# Mutations at a nanobody interface with an Entamoeba histolytica FERM domain-containing protein

The target is a FERM domain-containing protein from Entamoeba histolytica, and the sequence shown may represent one domain of it.

Target sequence: MTKVVTMRIRFPKTYPVIYKTLRVDGELTVKASIEFIAEALHMPPEDGIGLYLPSAKKWLDNGTTLATYQEDIGEEVCLIHF

Starting nanobody (VHH) sequence: EVQLVESGGGLVQPGGSLRLSCAASGRTDNIDTMGWYRQAPGKGRELVAGIQAADGATGYADSVKGRFTISRDNAKNTLYLQMNSLRPEDTAVYYCAFDDIIIIRPGPDYYKYWGQGTLVTVSS

Backbone model:
Amino acid sequence: MTKVVTMRIRFPKTYPVIYKTLRVDGELTVKASIEFIAEALHMPPEDGIGLYLPSAKKWLDNGTTLATYQEDIGEEVCLIHF
Amino acid sequence: EVQLVESGGGLVQPGGSLRLSCAASGRTDNIDTMGWYRQAPGKGRELVAGIQAADGATGYADSVKGRFTISRDNAKNTLYLQMNSLRPEDTAVYYCAFDDIIIIRPGPDYYKYWGQGTLVTVSS
Repeated sequence: MTKVVTMRIRFPKTYPVIYKTLRVDGELTVKASIEFIAEALHMPPEDGIGLYLPSAKKWLDNGTTLATYQEDIGEEVCLIHF
Repeated sequence: EVQLVESGGGLVQPGGSLRLSCAASGRTDNIDTMGWYRQAPGKGRELVAGIQAADGATGYADSVKGRFTISRDNAKNTLYLQMNSLRPEDTAVYYCAFDDIIIIRPGPDYYKYWGQGTLVTVSS
């Protein structure tokens, strides 16, 4: 059974979208997920960008799998610079 | 598959208003976001306004905030852009886009559907 993490992401102004709903393989790390998101939107890879949970006021750790955070993920996740 | 047709472009004086329409046909049940983009001559295509299908959340480029309003009519499957207080720098071809959710497994899969565009010229 593949664990799928669904999240709604708010993007920085430099991205060609404002919000997107994502269904992500939960076995991916946060870092890998960010890289694939950028690839999907034809954006260059960036250092200093991460996933932030505004509801929990918490940054997701780059080395941790998305599935680990599934219970913490709420309605909105932000892709932003530190 | 989704087909999009824009209309409502034209020539307008500075300070004027236009309302763009984007009629969608085909399968729209998986559409996550809808938006308006514009491309001025010699420039890249830029996002102007977007709206989420699920809850109607909107966002705008800073250059159009307070002047442009994105909206939709679910019954007609139509996206609108109301453009007020138009300026010469708003001159561009305007495109609507509808797109599905992004699926990552592990590589990304992302479909975006575009219309053919409608020209807006703001000139005295």

The site on the target comprises strand residues R8 and Y19 to D25, helical residues F36, I37 and E39 to L41, and loop residues K13, P16 to I18, L28 and H42. Numbering is sequential along each chain and follows no antibody scheme. All structures and effects on binding are computed predictions, not measurements.

In the starting design, binder CDR3 residues I102 and I104 form backbone hydrogen bonds with target T21, R23 and D25, while binder P106 and P108 rest against target F36. Binder D32 (CDR1) and D99 (CDR3) form salt bridges with target K20, and CDR2 faces target R8 and Y19. Each mutant is made from, and compared with, the best design so far. Residues belong to the binder unless identified as the target's.

## The CDR loops around target Y19, K20 and T21

The D32V/I102M mutant scores far below the starting design. D32 pairs with target K20 and hydrogen-bonds to target T21, while I102 lies against target K20, L22, A40 and L41. No reliable complex is predicted; loss of the carboxylate, a poorer fit of flexible methionine, or both may be responsible.

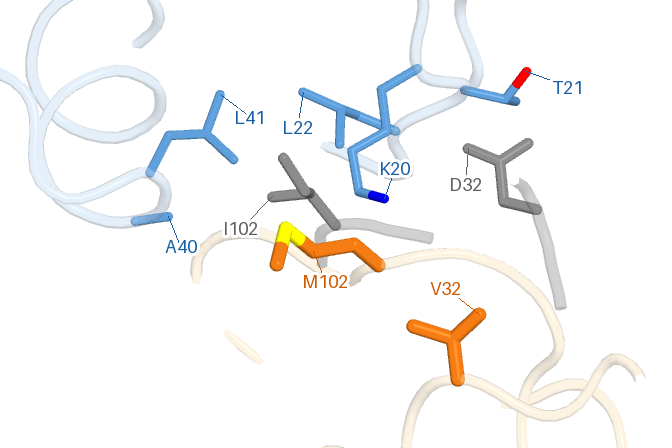
I102M and D32V near target K20, T21, L22, A40 and L41, with old side chains gray, new ones orange and target residues blue. The close-ups each come from a single predicted structure, whose polar contacts are dashed; the description keeps to bonds found in a majority of the models.

D32G with D55G also scores far below the starting design. Glycine cannot reproduce the salt bridges from D32 to target K20 and from D55 to target R8, which may explain why the binder's placement becomes uncertain.

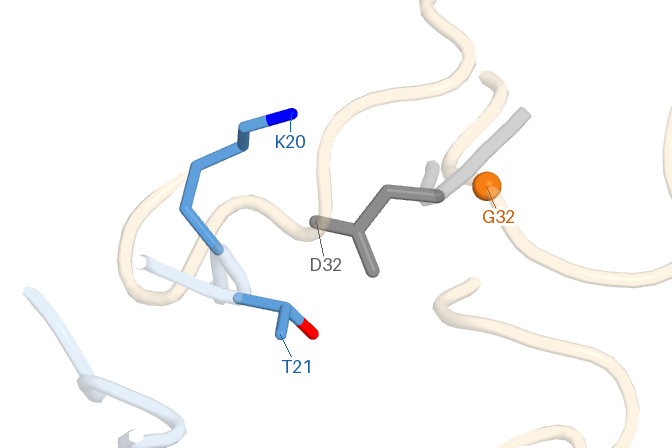
D32G superimposed on the earlier design's pose, beside target K20 and T21.

Combining T33Q and D99E gives a mutant that scores above the starting design, and both mutations are carried forward. In CDR1, T33 only grazes target Y19 and K20, whereas Q33 reaches target V17. The longer E99 keeps the salt bridge to target K20, although D32 loses its own and D100 loses a backbone hydrogen bond there. L47, D55 and I103 gain contacts with target P16, Y19 and R23, respectively, so broader coverage may outweigh these losses.

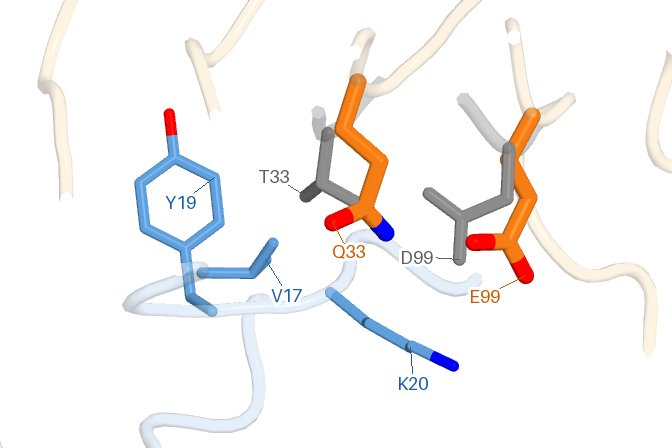
T33Q and D99E with target V17, Y19 and K20.

The D55M/G107L mutant scores far below the best design so far and yields no dependable pose. Methionine probably forfeits the hydrogen bond from D55 to target Y19. G107 only skims target F36, but leucine could restrict the CDR3 backbone between its two prolines.

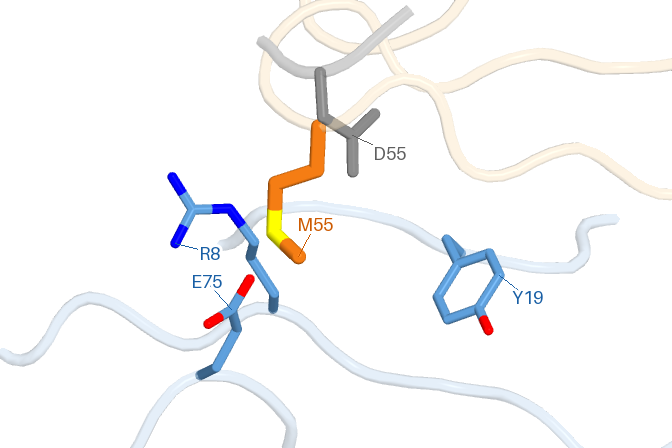
D55M with target R8, Y19 and E75.

Together, G50F and Q52I score far below the best design so far. In CDR2, G50 lies at the edge of target P16, and Q52 now hydrogen-bonds to the backbone of target Y19. The mutant's geometry is uncertain, but phenylalanine may crowd the loop, and an isoleucine side chain cannot form that bond.

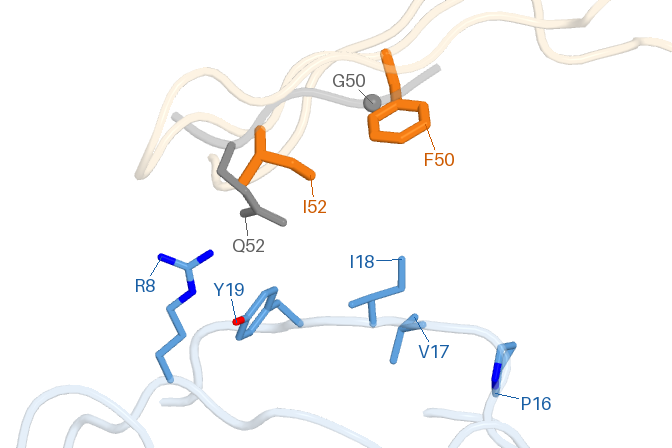
Q52I and G50F with target R8 and P16 to Y19.

D32P paired with Y110H scores far below the best design so far, without a reliable pose. Proline lacks both a polar side chain and a backbone NH, so it probably breaks the hydrogen bonds from D32 to target T21. The shorter histidine may also miss target H42, the current hydrogen-bond partner of Y110.

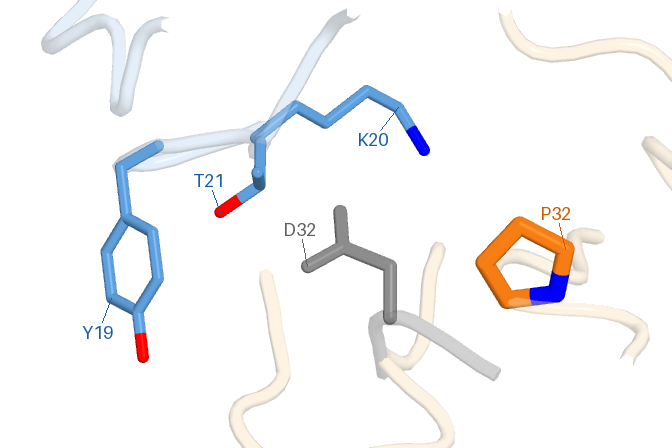
D32P beside target Y19, K20 and T21.

With E99K and Y110V, the binder scores far below the best design so far. Lysine reverses the charge facing target K20, and valine cannot hydrogen-bond to target H42. Repulsion in place of a salt bridge is a plausible cause, though the new contacts cannot be assigned.

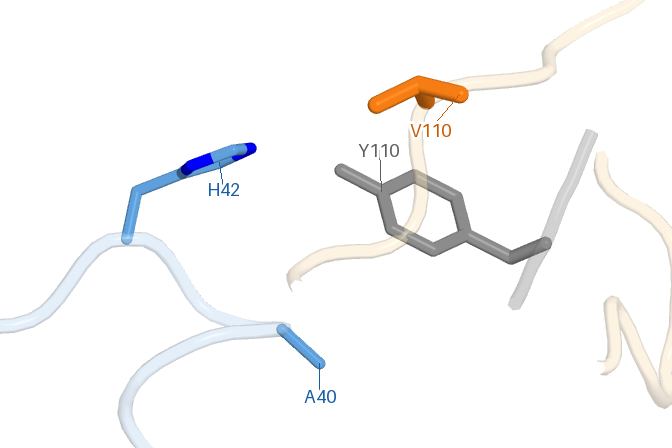
Y110V superimposed on the earlier design's pose, near target A40 and H42.

## CDR1 and CDR2 beside target V17 to Y19

The Q52D/A54S mutant scores far below the best design so far, and its placement is unresolved. Aspartate is shorter than glutamine and lacks its amide donor, so it may lose the bond to the backbone of target Y19. A54 has only marginal contact with target R8 and Y19, leaving the role of serine unclear.

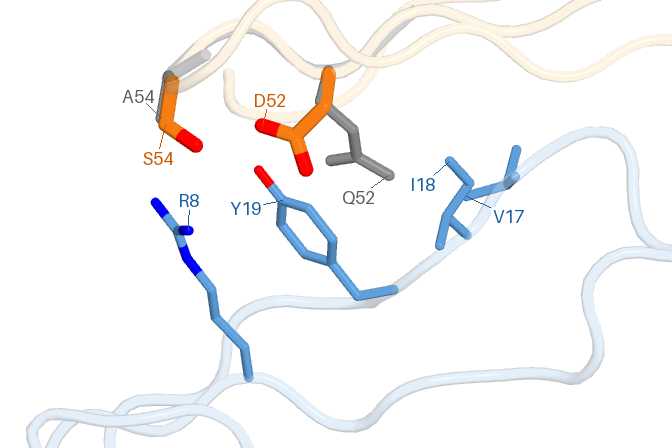
Q52D and A54S superimposed on the earlier design's pose, with target R8 and V17 to Y19.

Q33I with Q52H scores above the best design so far, and both are retained. I33 keeps the contact with target V17 and adds one with target K20. H52 lies against target V17, I18 and Y19, and its hydrogen bond goes to the backbone of target I18 instead of Y19. The pair probably improves packing on this largely nonpolar patch while preserving a polar anchor.

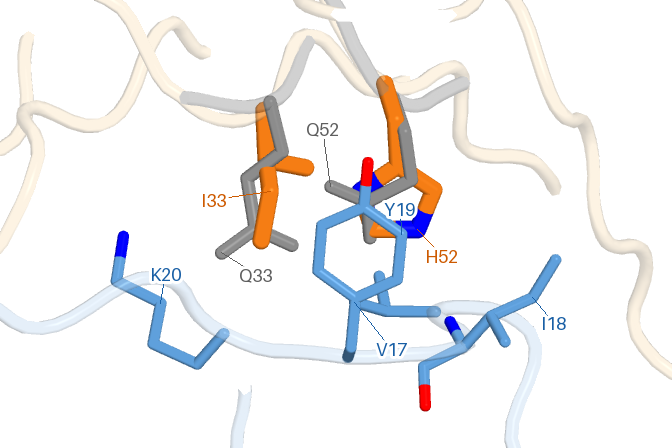
Q52H and Q33I with target V17, I18, Y19 and K20.

## The target strand and its flanks

D32E and I102Y together score far below the best design so far. E32 retains the hydrogen bonds to target T21 and adds a salt bridge to target K20. However, Y102 merely brushes target R23, losing the packing of I102 against target K20, L22 and A40 and its backbone bonds to target T21 and R23. I104 also loses contacts with target D25 and I37, suggesting that the bulky ring displaces CDR3.

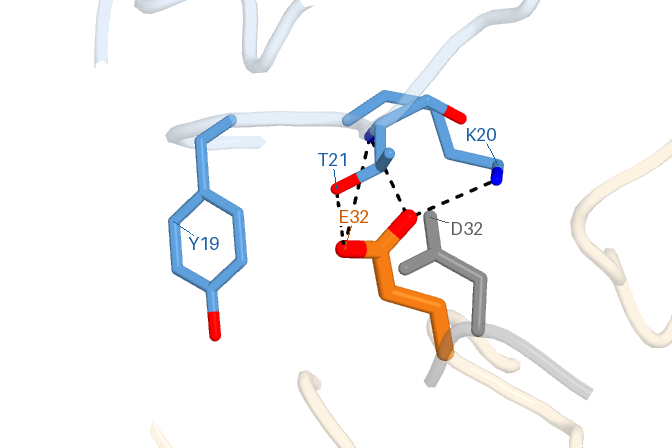
D32E beside target Y19, K20 and T21.

The I101S/I103D mutant scores far below the best design so far. I101 rests on target T21 and R23, and I103 also lies along that arginine. Although aspartate could in principle pair with it, no convincing complex emerges, suggesting that nonpolar coverage suits this face of the strand better.

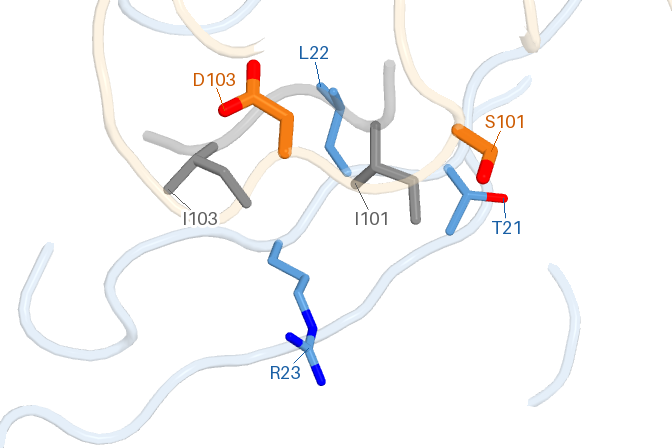
I101S and I103D with target T21, L22 and R23.

Carrying I33T and P106G, the binder scores far below the best design so far. T33 trades packing against target V17 and K20 for a hydrogen bond to that lysine. G106 retains little of the proline's contact with target L28 and F36. Lost nonpolar contact and a more flexible CDR3 may both contribute.

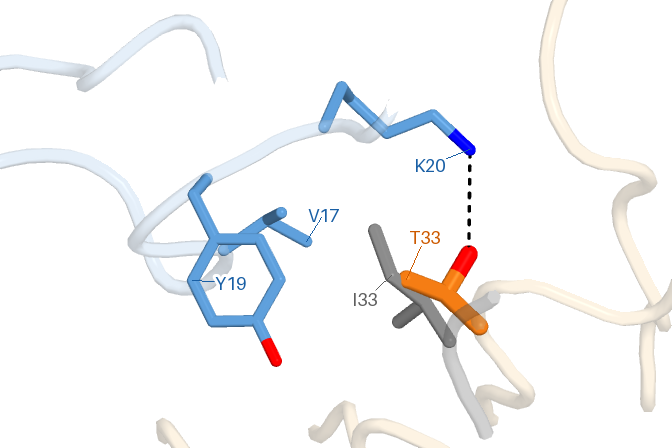
I33T with target V17, Y19 and K20.

The A57R/D100G mutant scores above the best design so far and replaces it. A57 scarcely reaches target I18, whereas R57 extends across target I18 and Y19, despite approaching the like charge of target R8. Neither D100 nor G100 contacts the target consistently, and L47 loses contact with target V17. The added CDR2 packing may explain the gain, but an effect of glycine on CDR3 shape cannot be excluded.

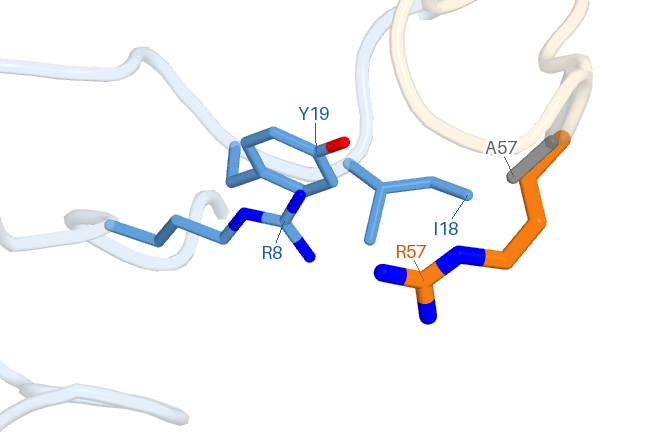
A57R with target R8, I18 and Y19.

D32S combined with G50W scores far below the best design so far and cannot be placed reliably. Serine may be too short to reproduce the bonds from D32 to target T21, while tryptophan may not fit where G50 approaches target P16.

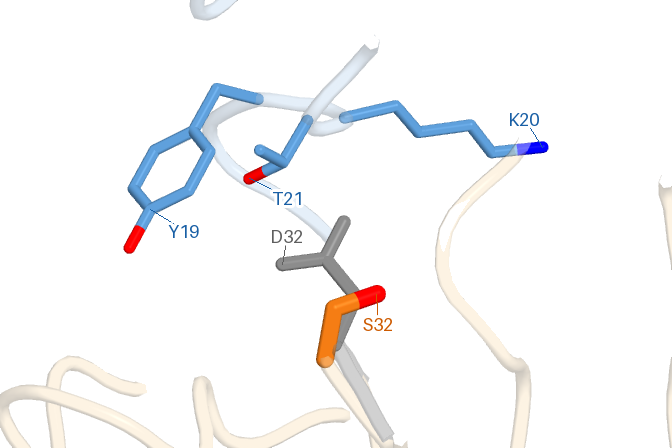
D32S superimposed on the earlier design's pose, with target Y19, K20 and T21.

The CDR2 mutant H52Y/D55Y scores far below the best design so far. H52 hydrogen-bonds to the backbone of target I18, while D55 now has both a salt bridge to target R8 and a hydrogen bond to target Y19. Two tyrosines add bulk and remove a charge, possibly disrupting this network, though the resulting pose is uncertain.

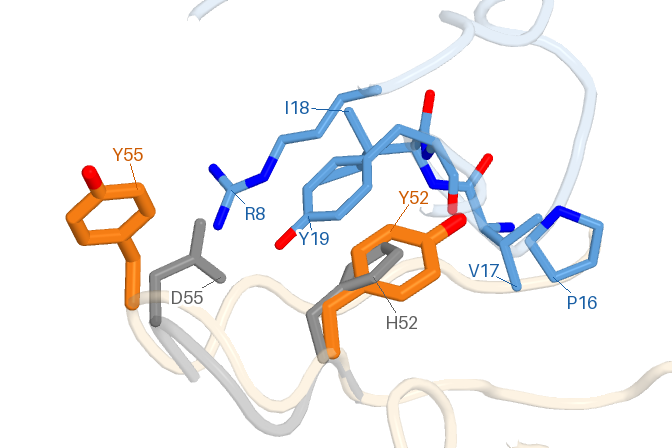
D55Y and H52Y superimposed on the earlier design's pose, with target R8 and P16 to Y19.

## CDR3 between the target strand and helix

I103D with G107Y scores far below the best design so far. D103 still lies against target R23 but forms no salt bridge, and Y107 loses even the glycine's faint contact with target F36. N30 gains a hydrogen bond to target R23, and R105 meets target V4 and V24. Meanwhile, I102, I104 and P106 lose contacts with target K20, D25 and L28, respectively, suggesting an unfavorable shift of CDR3.

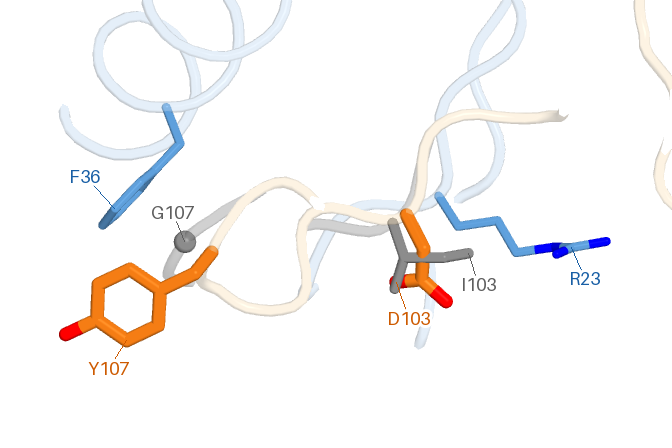
I103D and G107Y with target R23 and F36.

The R57K/I102K mutant scores far below the best design so far, with no trustworthy pose. K57 preserves the charge but may cover target I18 and Y19 less well than arginine. K102 would put a positive charge where isoleucine meets target K20 and L22, a probable mismatch with both.

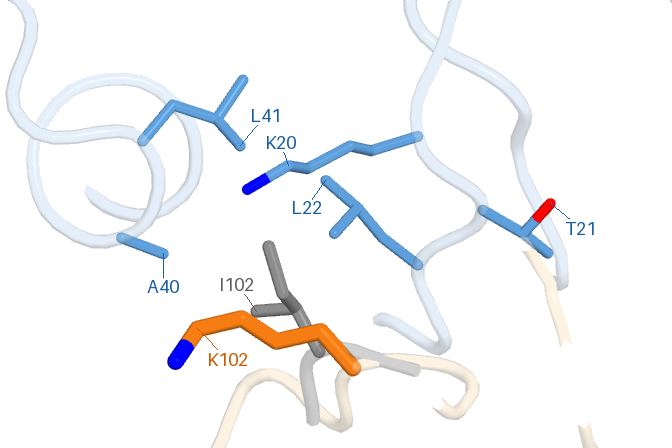
I102K with target K20, T21, L22, A40 and L41.

With G59N and P106F, the binder scores far below the best design so far, and its new contacts are unresolved. Asparagine adds bulk where G59 just reaches target P16. Phenylalanine remains nonpolar but may be too large, or lack the backbone constraint, to replace proline against target L28 and F36.

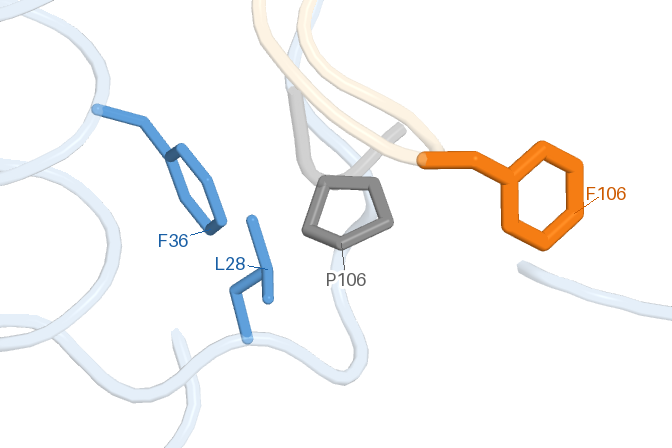
P106F beside target L28 and F36.

A54L and I104M together score far below the best design so far. L54, like alanine, only grazes target Y19. M104 keeps the contacts with target R23, V24 and F36 but loses packing against target L22 and the backbone bond to target D25. The salt bridge from D55 to target R8 also disappears, as do contacts of I103 and P106 with target R23 and L28, suggesting that both loops loosen.

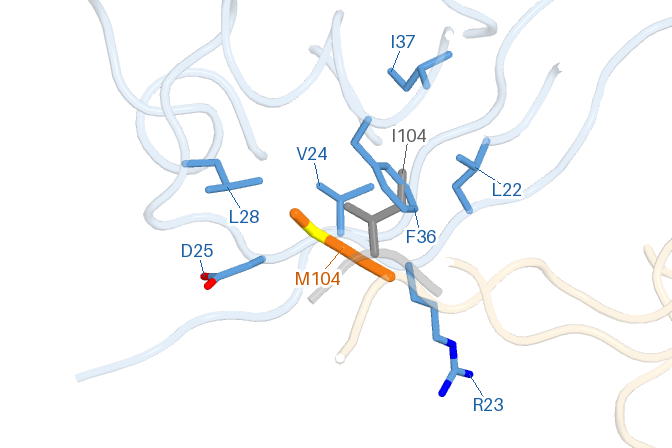
I104M with target L22 to D25, L28, F36 and I37.

## The interface as a whole

The best design overall carries T33I (by way of Q33), Q52H, A57R, D99E and D100G. It scores far above the starting design, and its interface is predicted with confidence.

Final nanobody sequence: EVQLVESGGGLVQPGGSLRLSCAASGRTDNIDIMGWYRQAPGKGRELVAGIHAADGRTGYADSVKGRFTISRDNAKNTLYLQMNSLRPEDTAVYYCAFEGIIIIRPGPDYYKYWGQGTLVTVSS

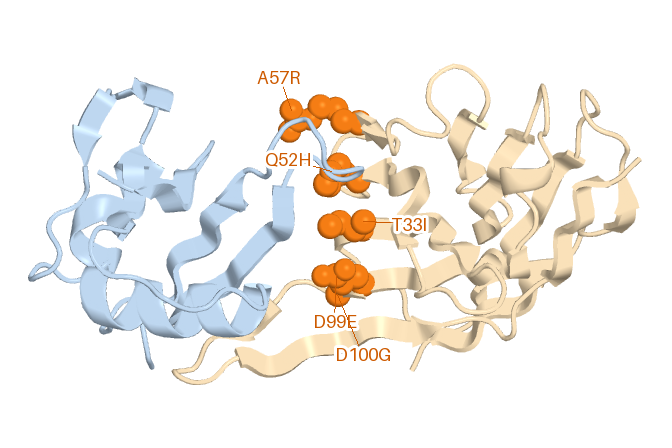
The final complex, with the target pale blue, the binder pale orange and side chains that differ from the start as orange spheres.

Because every mutant carries two mutations, preferences at single positions are inferences. The predictions favor a CDR3 that pairs its backbone with target T21, R23 and D25 and presents branched nonpolar side chains on both faces. I101 and I103 cover target R23, while I102 and I104 together meet target K20, L22, V24 and F36. The compact, rigid P106 sits against target L28 and F36, and P108 against target E39 and A40.

Around this core, the predictions favor aspartate at position 32 for hydrogen bonds to target T21, and acidic residues at 99 and 55 opposite target K20 and R8. Along target V17 to K20, they favor nonpolar I33, the small hydrogen-bonding ring of H52 and the long side chain of R57.

The predictions disfavor mutants that replace D32 or D55, reverse the charge at 99, enlarge G50, G59 or G107, or exchange the CDR3 isoleucines or P106 for the polar, aromatic or more flexible residues tried. New salt bridges or hydrogen bonds elsewhere do not appear to compensate for lost backbone pairing and nonpolar packing in CDR3.